Client: The site on this phage tail protein mixes exposed strand backbone with greasy and charged side chains. How does a minibinder cover it while paying for the water it displaces?

Target: MSYGLQVVNDSGAISLDSEYARLCVFHKGTYNSGASVVFQNVVDTQEPPLVFIRPPNNGSLIQLGVLLEGSAGAWTGATVTSGQVHSGNIFVAAFSSKPLSTYGLRMWGADGKQIFDSAVQAAVFTRVAQNWTFTHAEQSGQGLITNWYSVPLNYALGDYLMINNARMPMMAGNNESRGTGLRYDFPAGLIRFSVTTVTNPTYFSLSAVFGKLAV

Starting binder: SREGIKYLRELRKELLSNDELTVEEILDYIQEAVNYLQPFKKREIFEILADISREVFYKKFGKPVRVEVFKNN

A model of the two together, with the target as the first chain:
């Protein structure tokens, strides 16, 4: 039995096992939607790496997605996709026990205290928002209804949103296909999720997961 | 490489010219540089970053820092 956090998403549960592996940062930088981000360090995990973004507040609704490049054992990049062009900050992390970098820097002040060690680059999950509030429904044509759900964005906290599940298919107990989408809504201060189908679920268990770079 | 050297020259200029940077923000820039420079796989380019770090802390805060490049493995 191991220590861990369990985060539930639309594909099931993500287990955050801290006993034997850390959430290590493989890339940090900026992105432009639609353009490939080449990772500073190739991610050698079997599982896809976790992609966290923080677009600037630009007063708009930003539809989110991500495409991972490479394959199990050698993930090389990611493309943040969107219904509209945008940019922002990104970091990419994975659970790993291996050293992340070949070279680094350590720094000490005049008093001999260590003030910096580049090898101590990790990430932590900061919050999970699971209590989605239904806000409204709208007709989408041809018998389709789009239900909208929200959780607080709390952008001032400065953390990044994990977007791996932004376009994941909904778990369904029937054969019905459901269109889904995860969005920033900066004017409203919300993270929104939409479900579009002929019948909409009354239960919704998707998690919005946030993280930050650890000090 | 020439791209790494160009990156470091622009970084040095940015760090020395921005009077509003805190110690923490400067360290964040240095971390970003370490991450960016990994593909070059050359100690020499990290030694230039170390030189920049020493210069920036001395010029902005009047305090020397000791900086060492290390290699993981």
């Amino acid at each position: 039995m191991s220590y861990g956090l369990q985060v539930v998403n639309d594909s099931g549960a993500i287990s955050l096992d801290s006993e034997y592996a850390r959430l290590c940062v493989f890339h940090k930088g900026t992105y432009n939607s639609g353009a490939s981000v080449v990772f500073q360090n190739v991610v050698d995990t079997q599982e896809p790496p976790l992609v966290f973004i923080r677009p600037p507040n630009n007063g708009s609704l930003i539809q989110l997605g991500v495409l991972l490049e490479g394959s199990a054992g050698a993930w090389t990049g990611a493309t943040v996709t969107s219904g509209q062009v945008h940019s922002g900050n990104i970091f990419v992390a994975a659970f790993s026990s291996k050293p992340l970098s070949t070279y680094g820097l350590r720094m000490w002040g005049a008093d001999g205290k260590q003030i910096f060690d580049s090898a101590v680059q990790a990430a932590v999950f900061t919050r999970v928002a699971q209590n989605w509030t239904f806000t409204h429904a709208e007709q989408s044509g041809q018998g389709l209804i789009t239900n909208w759900y929200s959780v607080p964005l709390n952008y001032a906290l400065g953390d990044y949103l994990m977007i791996n599940n932004a376009r994941m298919p909904m778990m369904a107990g029937n054969n019905e296909s459901r269109g889904t989408g995860l969005r920033y809504d900066f004017p409203a201060g919300l993270i929104r999720f939409s479900v579009t189908t002929v019948t909409n679920p009354t239960y919704f268990s998707l998690s919005a997961v946030f993280g930050k770079l650890a000090v | 490489s020439r791209e790494g050297i160009k990156y470091l020259r622009e970084l040095r200029k940015e760090l020395l010219s921005n009077d509003e940077l805190t110690v923490e923000e400067i360290l964040d820039y240095i971390q970003e540089a370490v991450n960016y420079l990994q593909p070059f796989k050359k100690r020499e380019i990290f030694e230039i970053l170390a030189d920049i770090s020493r210069e920036v802390f001395y010029k902005k805060f009047g305090k020397p820092v000791r900086v060492e490049v290390f290699k993981n493995n």

Consultant: Initially, the binder's strand pairs with target G104 to W108, while its second and third helices cover target Y103, L105, M107 and F116. The structures here are models, so every effect on binding is a prediction.

Client: What does Q38->S + Y58->K + F70->R + N72->K do to the binder?

Consultant: Predicted binding is weaker, with no reliable pose. In the parent sequence, binder Q38, F70 and N72 hydrogen-bond along target S101 to G104, while Y58 makes no consistent contact. The variant may disturb that stretch, but no single replacement can be blamed.

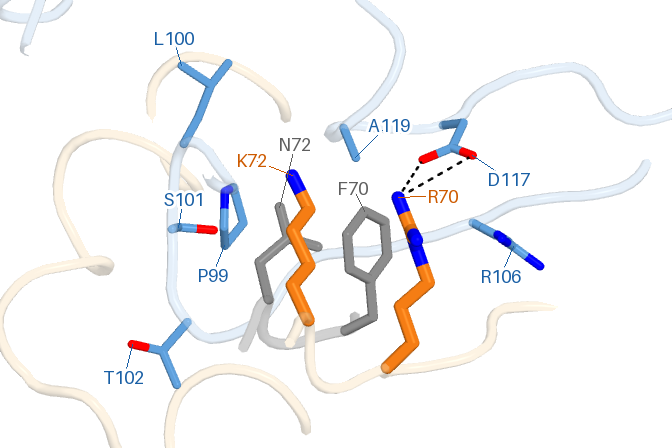
F70->R and N72->K near target S101, T102 and R106, with old side chains gray, new ones orange and target residues blue. The close-ups each come from a single predicted structure, whose polar contacts are dashed; the description keeps to bonds found in a majority of the models.

Client: And D28->I + E32->I + F57->L + F70->Y?

Consultant: This variant is expected to be a stronger binder and becomes the parent sequence. On the second helix, two acids that hardly reached the target give way to isoleucines: I28 lies against target K28, L213 and V215, and I32 against target V25. Binder L57 keeps the contact with target M107, and Y70 adds a hydrogen bond to target D117. Burying more nonpolar surface plausibly helps, though the replacements share the credit.

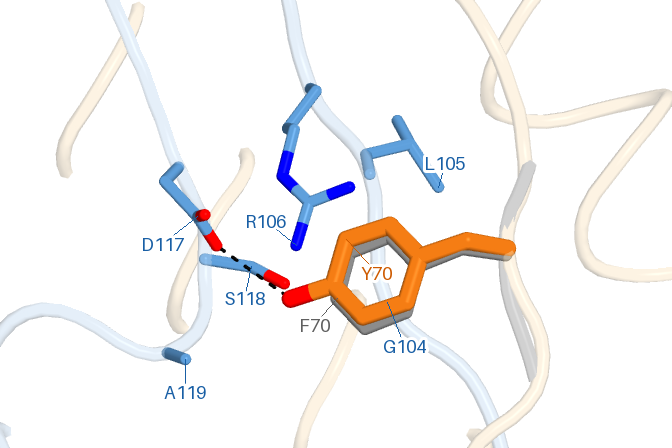
F70->Y near target R106 and D117, with the old binder laid onto the new pose.

Client: What about Q38->G, in that same helix?

Consultant: Predicted binding is stronger, so G38 is carried forward. The glutamine's hydrogen bonds to the backbone of target T102 and Y103 disappear, which hardly explains a gain. Removing it may let the binder settle differently: binder Y7 now hydrogen-bonds to target N41, and binder N35 to the backbone of target V25.

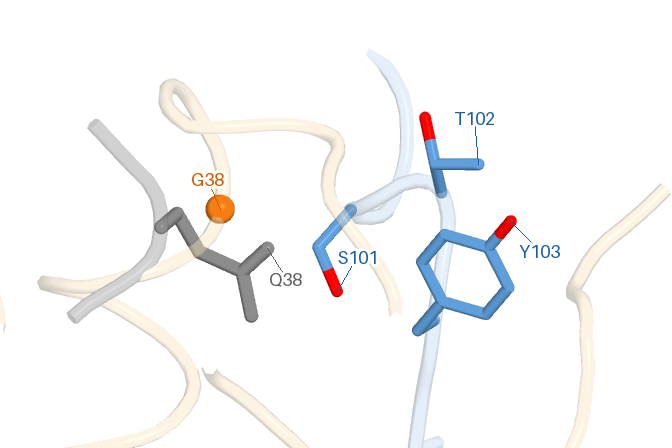
Q38->G beside target S101, T102 and Y103.

Client: How does E24->L + E25->D + N35->Y + V65->L fare?

Consultant: It is far less likely to bind, by the model, and no dependable pose emerges. Binder E24 and V65 only grazed the target, while E25 formed a salt bridge with target K28. Tyrosine may be too bulky where binder N35 met the backbone of target V25, but that replacement is not isolated.

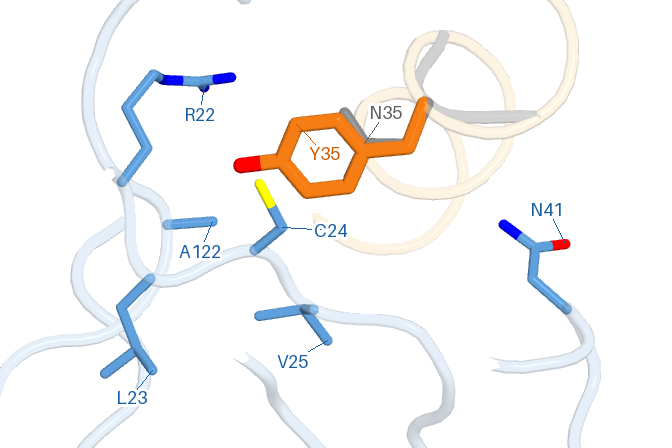
N35->Y near target C24, V25 and N41, with the variant laid onto the earlier pose.

Client: And Y7->F + V34->A + E68->Q + Y70->E?

Consultant: Predicted binding is much weaker. Binder F7 lacks the hydroxyl that bonded to target N41, and A34 scarcely reaches target S118, which the valine rested on. Q68 and E70 preserve the strand pairing, but E70 loses contact with target L105 and D117. Any of these losses could contribute.

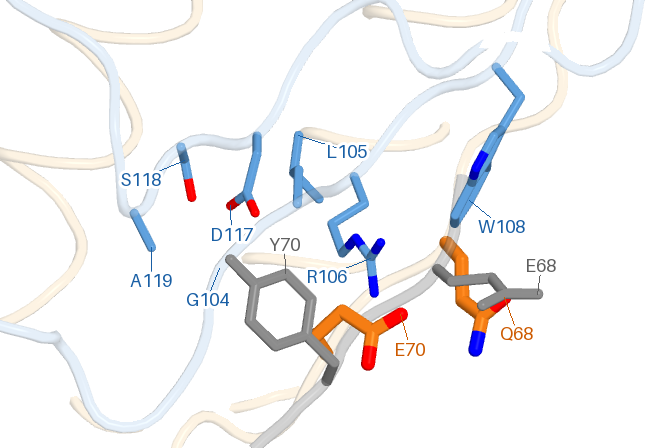
Y70->E and E68->Q near target R106, W108 and D117.

Client: What happens with I32->E + G38->Q + K63->E + Y70->F?

Consultant: The variant is expected to be a much weaker binder. Binder E32 abandons the isoleucine's contacts with target V25, H27 and Q40, and F70 cannot hydrogen-bond to target D117. Q38 regains its old bonds, while position 63 still touches target A110. Lost packing is a plausible cause, though two earlier changes besides I32 are also undone.

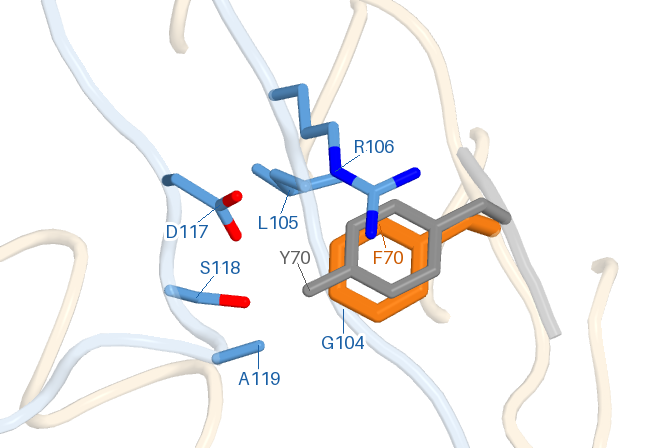
Y70->F near target R106 and D117, with the old binder laid onto the new pose.

Client: And L27->Q alone?

Consultant: Predicted binding is weaker. Binder L27, on the second helix, sits against target M107, F116 and V215. Glutamine gains a hydrogen bond to the backbone of target I115 but loses M107. That bond probably fails to repay the cost of placing an amide in greasy surroundings.

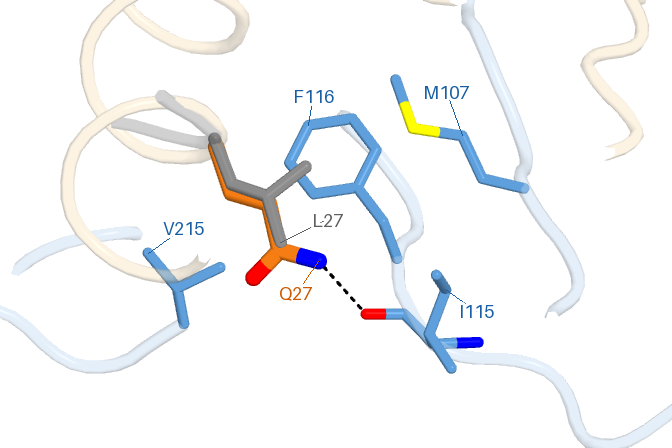
L27->Q among target M107, I115, F116 and V215.

Client: What does I32->P do?

Consultant: By the model, it makes the design far less likely to bind. Proline touches only target N41, giving up target V25, H27 and Q40, and the links from binder Y7 and E25 vanish too. Lacking a backbone NH, it may also distort the helix.

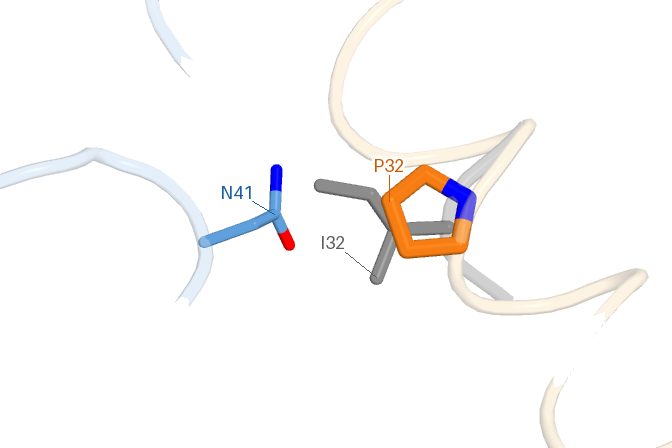
I32->P beside target N41, with the old binder laid onto the new pose.

Client: How about E25->Y?

Consultant: Predicted binding is much weaker, and the model finds no trustworthy pose. Binder E25, early in the second helix, paired with the positive charge of target K28. A bulky, neutral ring cannot form that salt bridge, which may account for the drop.

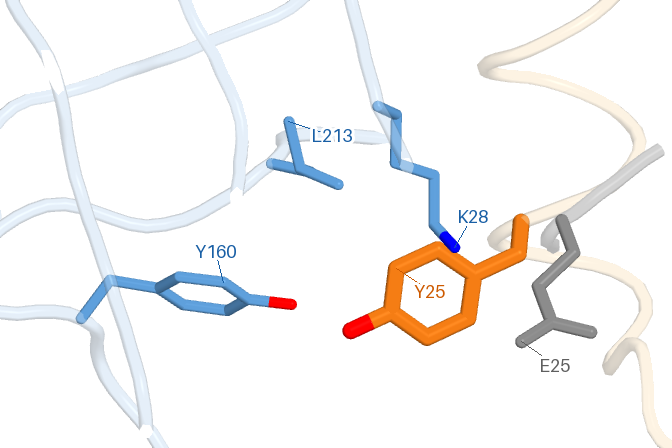
E25->Y near target K28, Y160 and L213.

Client: And E25->D?

Consultant: This is expected to be a stronger binder and becomes the parent sequence. Aspartate keeps the salt bridge to target K28 with less side-chain contact, and binder L57 returns to target M107. A shorter acid may lose less freedom on pairing, though the contacts leave the reason open. The earlier setback that included D25 therefore probably arose from its accompanying replacements.

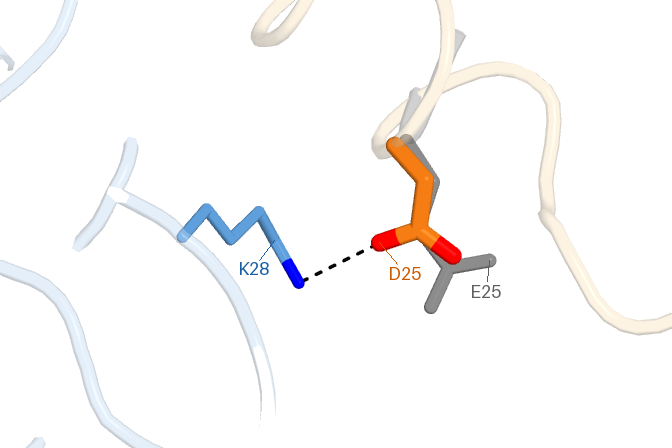
E25->D beside target K28.

Client: What about N72->K, near the binder's end?

Consultant: Predicted binding is about the same, so N72 stays. Lysine loses the hydrogen bond to target S101 and approaches the like charge of target R22. However, the backbone bond to target T102 survives, which may matter more than the side chain.

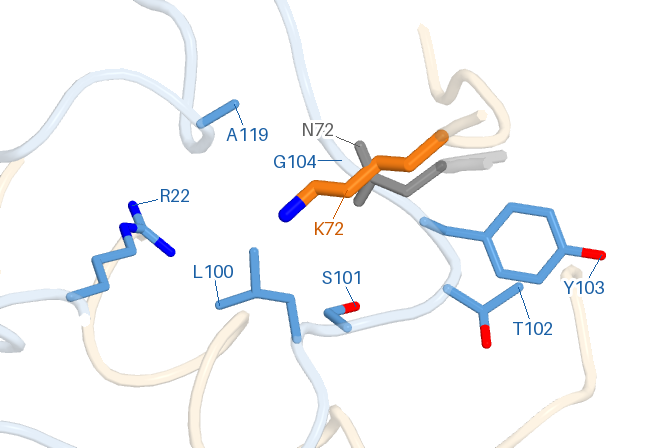
N72->K near target R22, S101 and T102.

Client: And F46->Y, on the third helix?

Consultant: It is about as likely to bind, by the model, and is not kept. The ring still meets target Y103 but exchanges target L105 for S101, apparently an even trade.

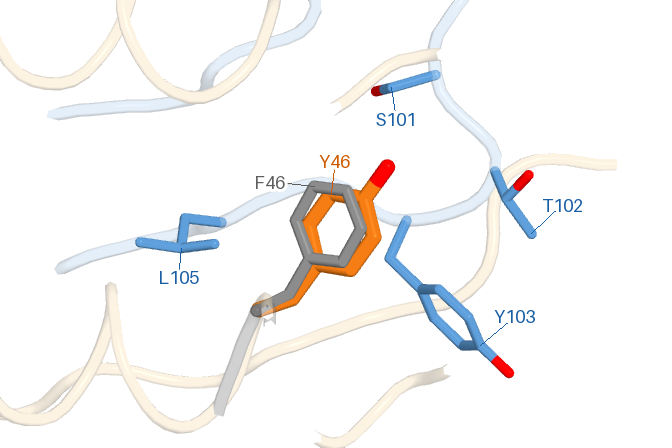
F46->Y near target S101, Y103 and L105.

Client: How does K41->L fare?

Consultant: Expected binding strength hardly changes, so K41 remains. This binder loop residue only brushed target T102 and Y103. The variant adds a backbone hydrogen bond to target S101, but contacts lost elsewhere, including binder I32 with target Q40, may offset it.

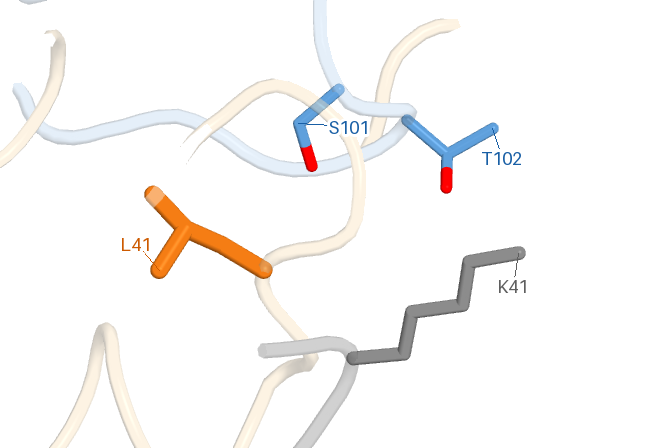
K41->L beside target S101 and T102.

Client: What does L57->I do?

Consultant: Predicted binding stays level, and the parent sequence stands. On the third helix, isoleucine draws away from target M107, while binder L27 and S53 pick up contact with it. Those residues seem able to share the job.

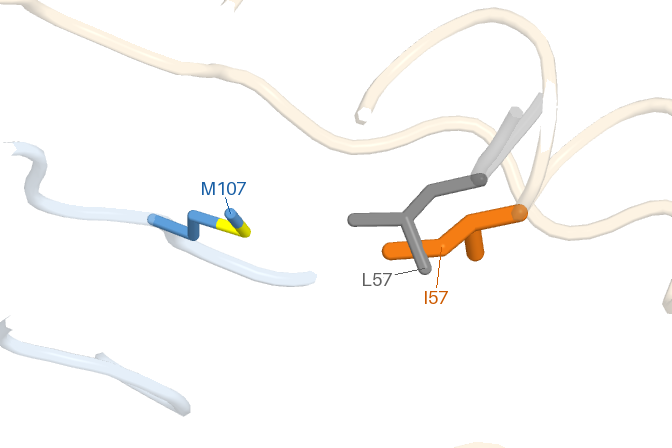
L57->I beside target M107.

Client: And Y70->F alone?

Consultant: The variant is expected to bind about equally well, and Y70 stays. Phenylalanine loses the hydrogen bond to target D117 but still covers target G104, L105 and R106. The hydroxyl thus looks dispensable, pointing to other replacements in the combinations that added or removed it.

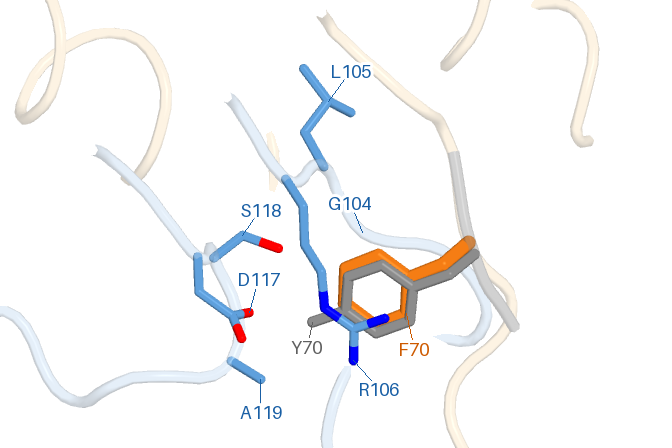
Y70->F near target G104, L105, R106 and D117.

Client: What about I32->T?

Consultant: Predicted binding is much weaker. Threonine hydrogen-bonds to target N41 but loses target V25, F26, H27 and Q40. It is branched like isoleucine, yet smaller and polar. Together with proline and glutamate, this suggests the position needs a sizeable nonpolar side chain.

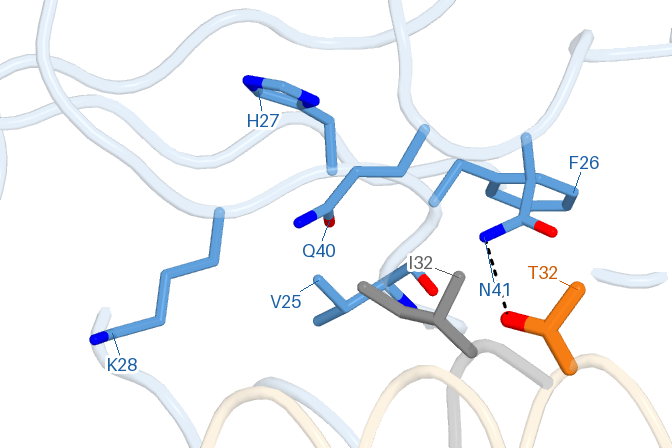
I32->T near target V25, F26, H27, Q40 and N41.

Client: And Y70->N?

Consultant: By the model, the likelihood of binding is essentially unchanged, so it is not adopted. Asparagine keeps the backbone pairing with target G104 and adds a hydrogen bond to the backbone of target L105. Even the ring appears optional here.

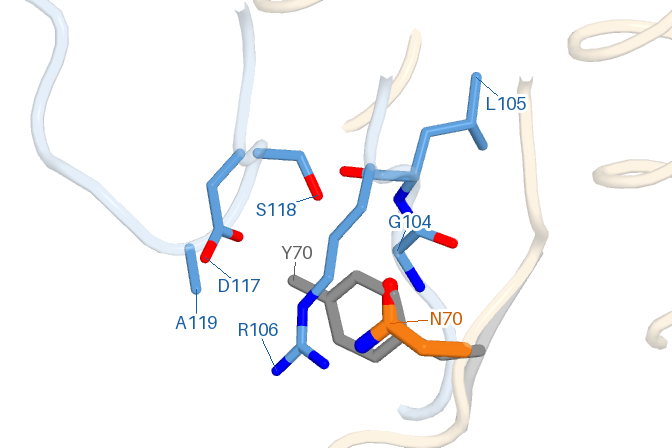
Y70->N near target G104, L105 and R106.

Client: Which design comes out best?

Consultant: The one carrying E25->D + D28->I + E32->I + Q38->G + F57->L + F70->Y, whose predicted binding is far stronger than the start's, with a confidently modelled interface.

Final binder: SREGIKYLRELRKELLSNDELTVEDILIYIQIAVNYLGPFKKREIFEILADISREVLYKKFGKPVRVEVYKNN

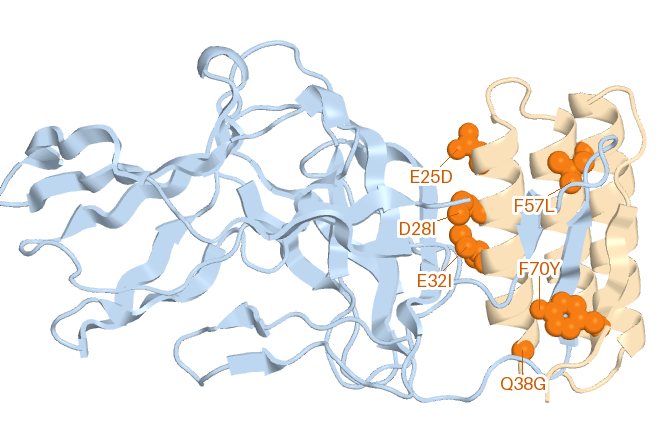
The final complex, with the target pale blue, the binder pale orange and side chains that differ from the start as orange spheres.

Client: So what does this target want from a binder?

Consultant: The predictions favor a paired strand beside a helix with a nonpolar face. On that helix, they favor isoleucine at binder position 32 against target V25 to H27, and leucine at 27 against target F116 and V215. Binder I28 extends that face, though it is never changed alone. Position 25 does best with a short acid facing target K28, and 38 does better with glycine than glutamine.

Binder residues 66, 68, 70 and 72 hold the target's strand through backbone hydrogen bonds, and the side chains at 70 and 72 have some latitude, as do those at 41, 46 and 57. The models argue against proline or threonine at 32, tyrosine at 25, and trading the nonpolar packing at 27 or 32 for a hydrogen bond.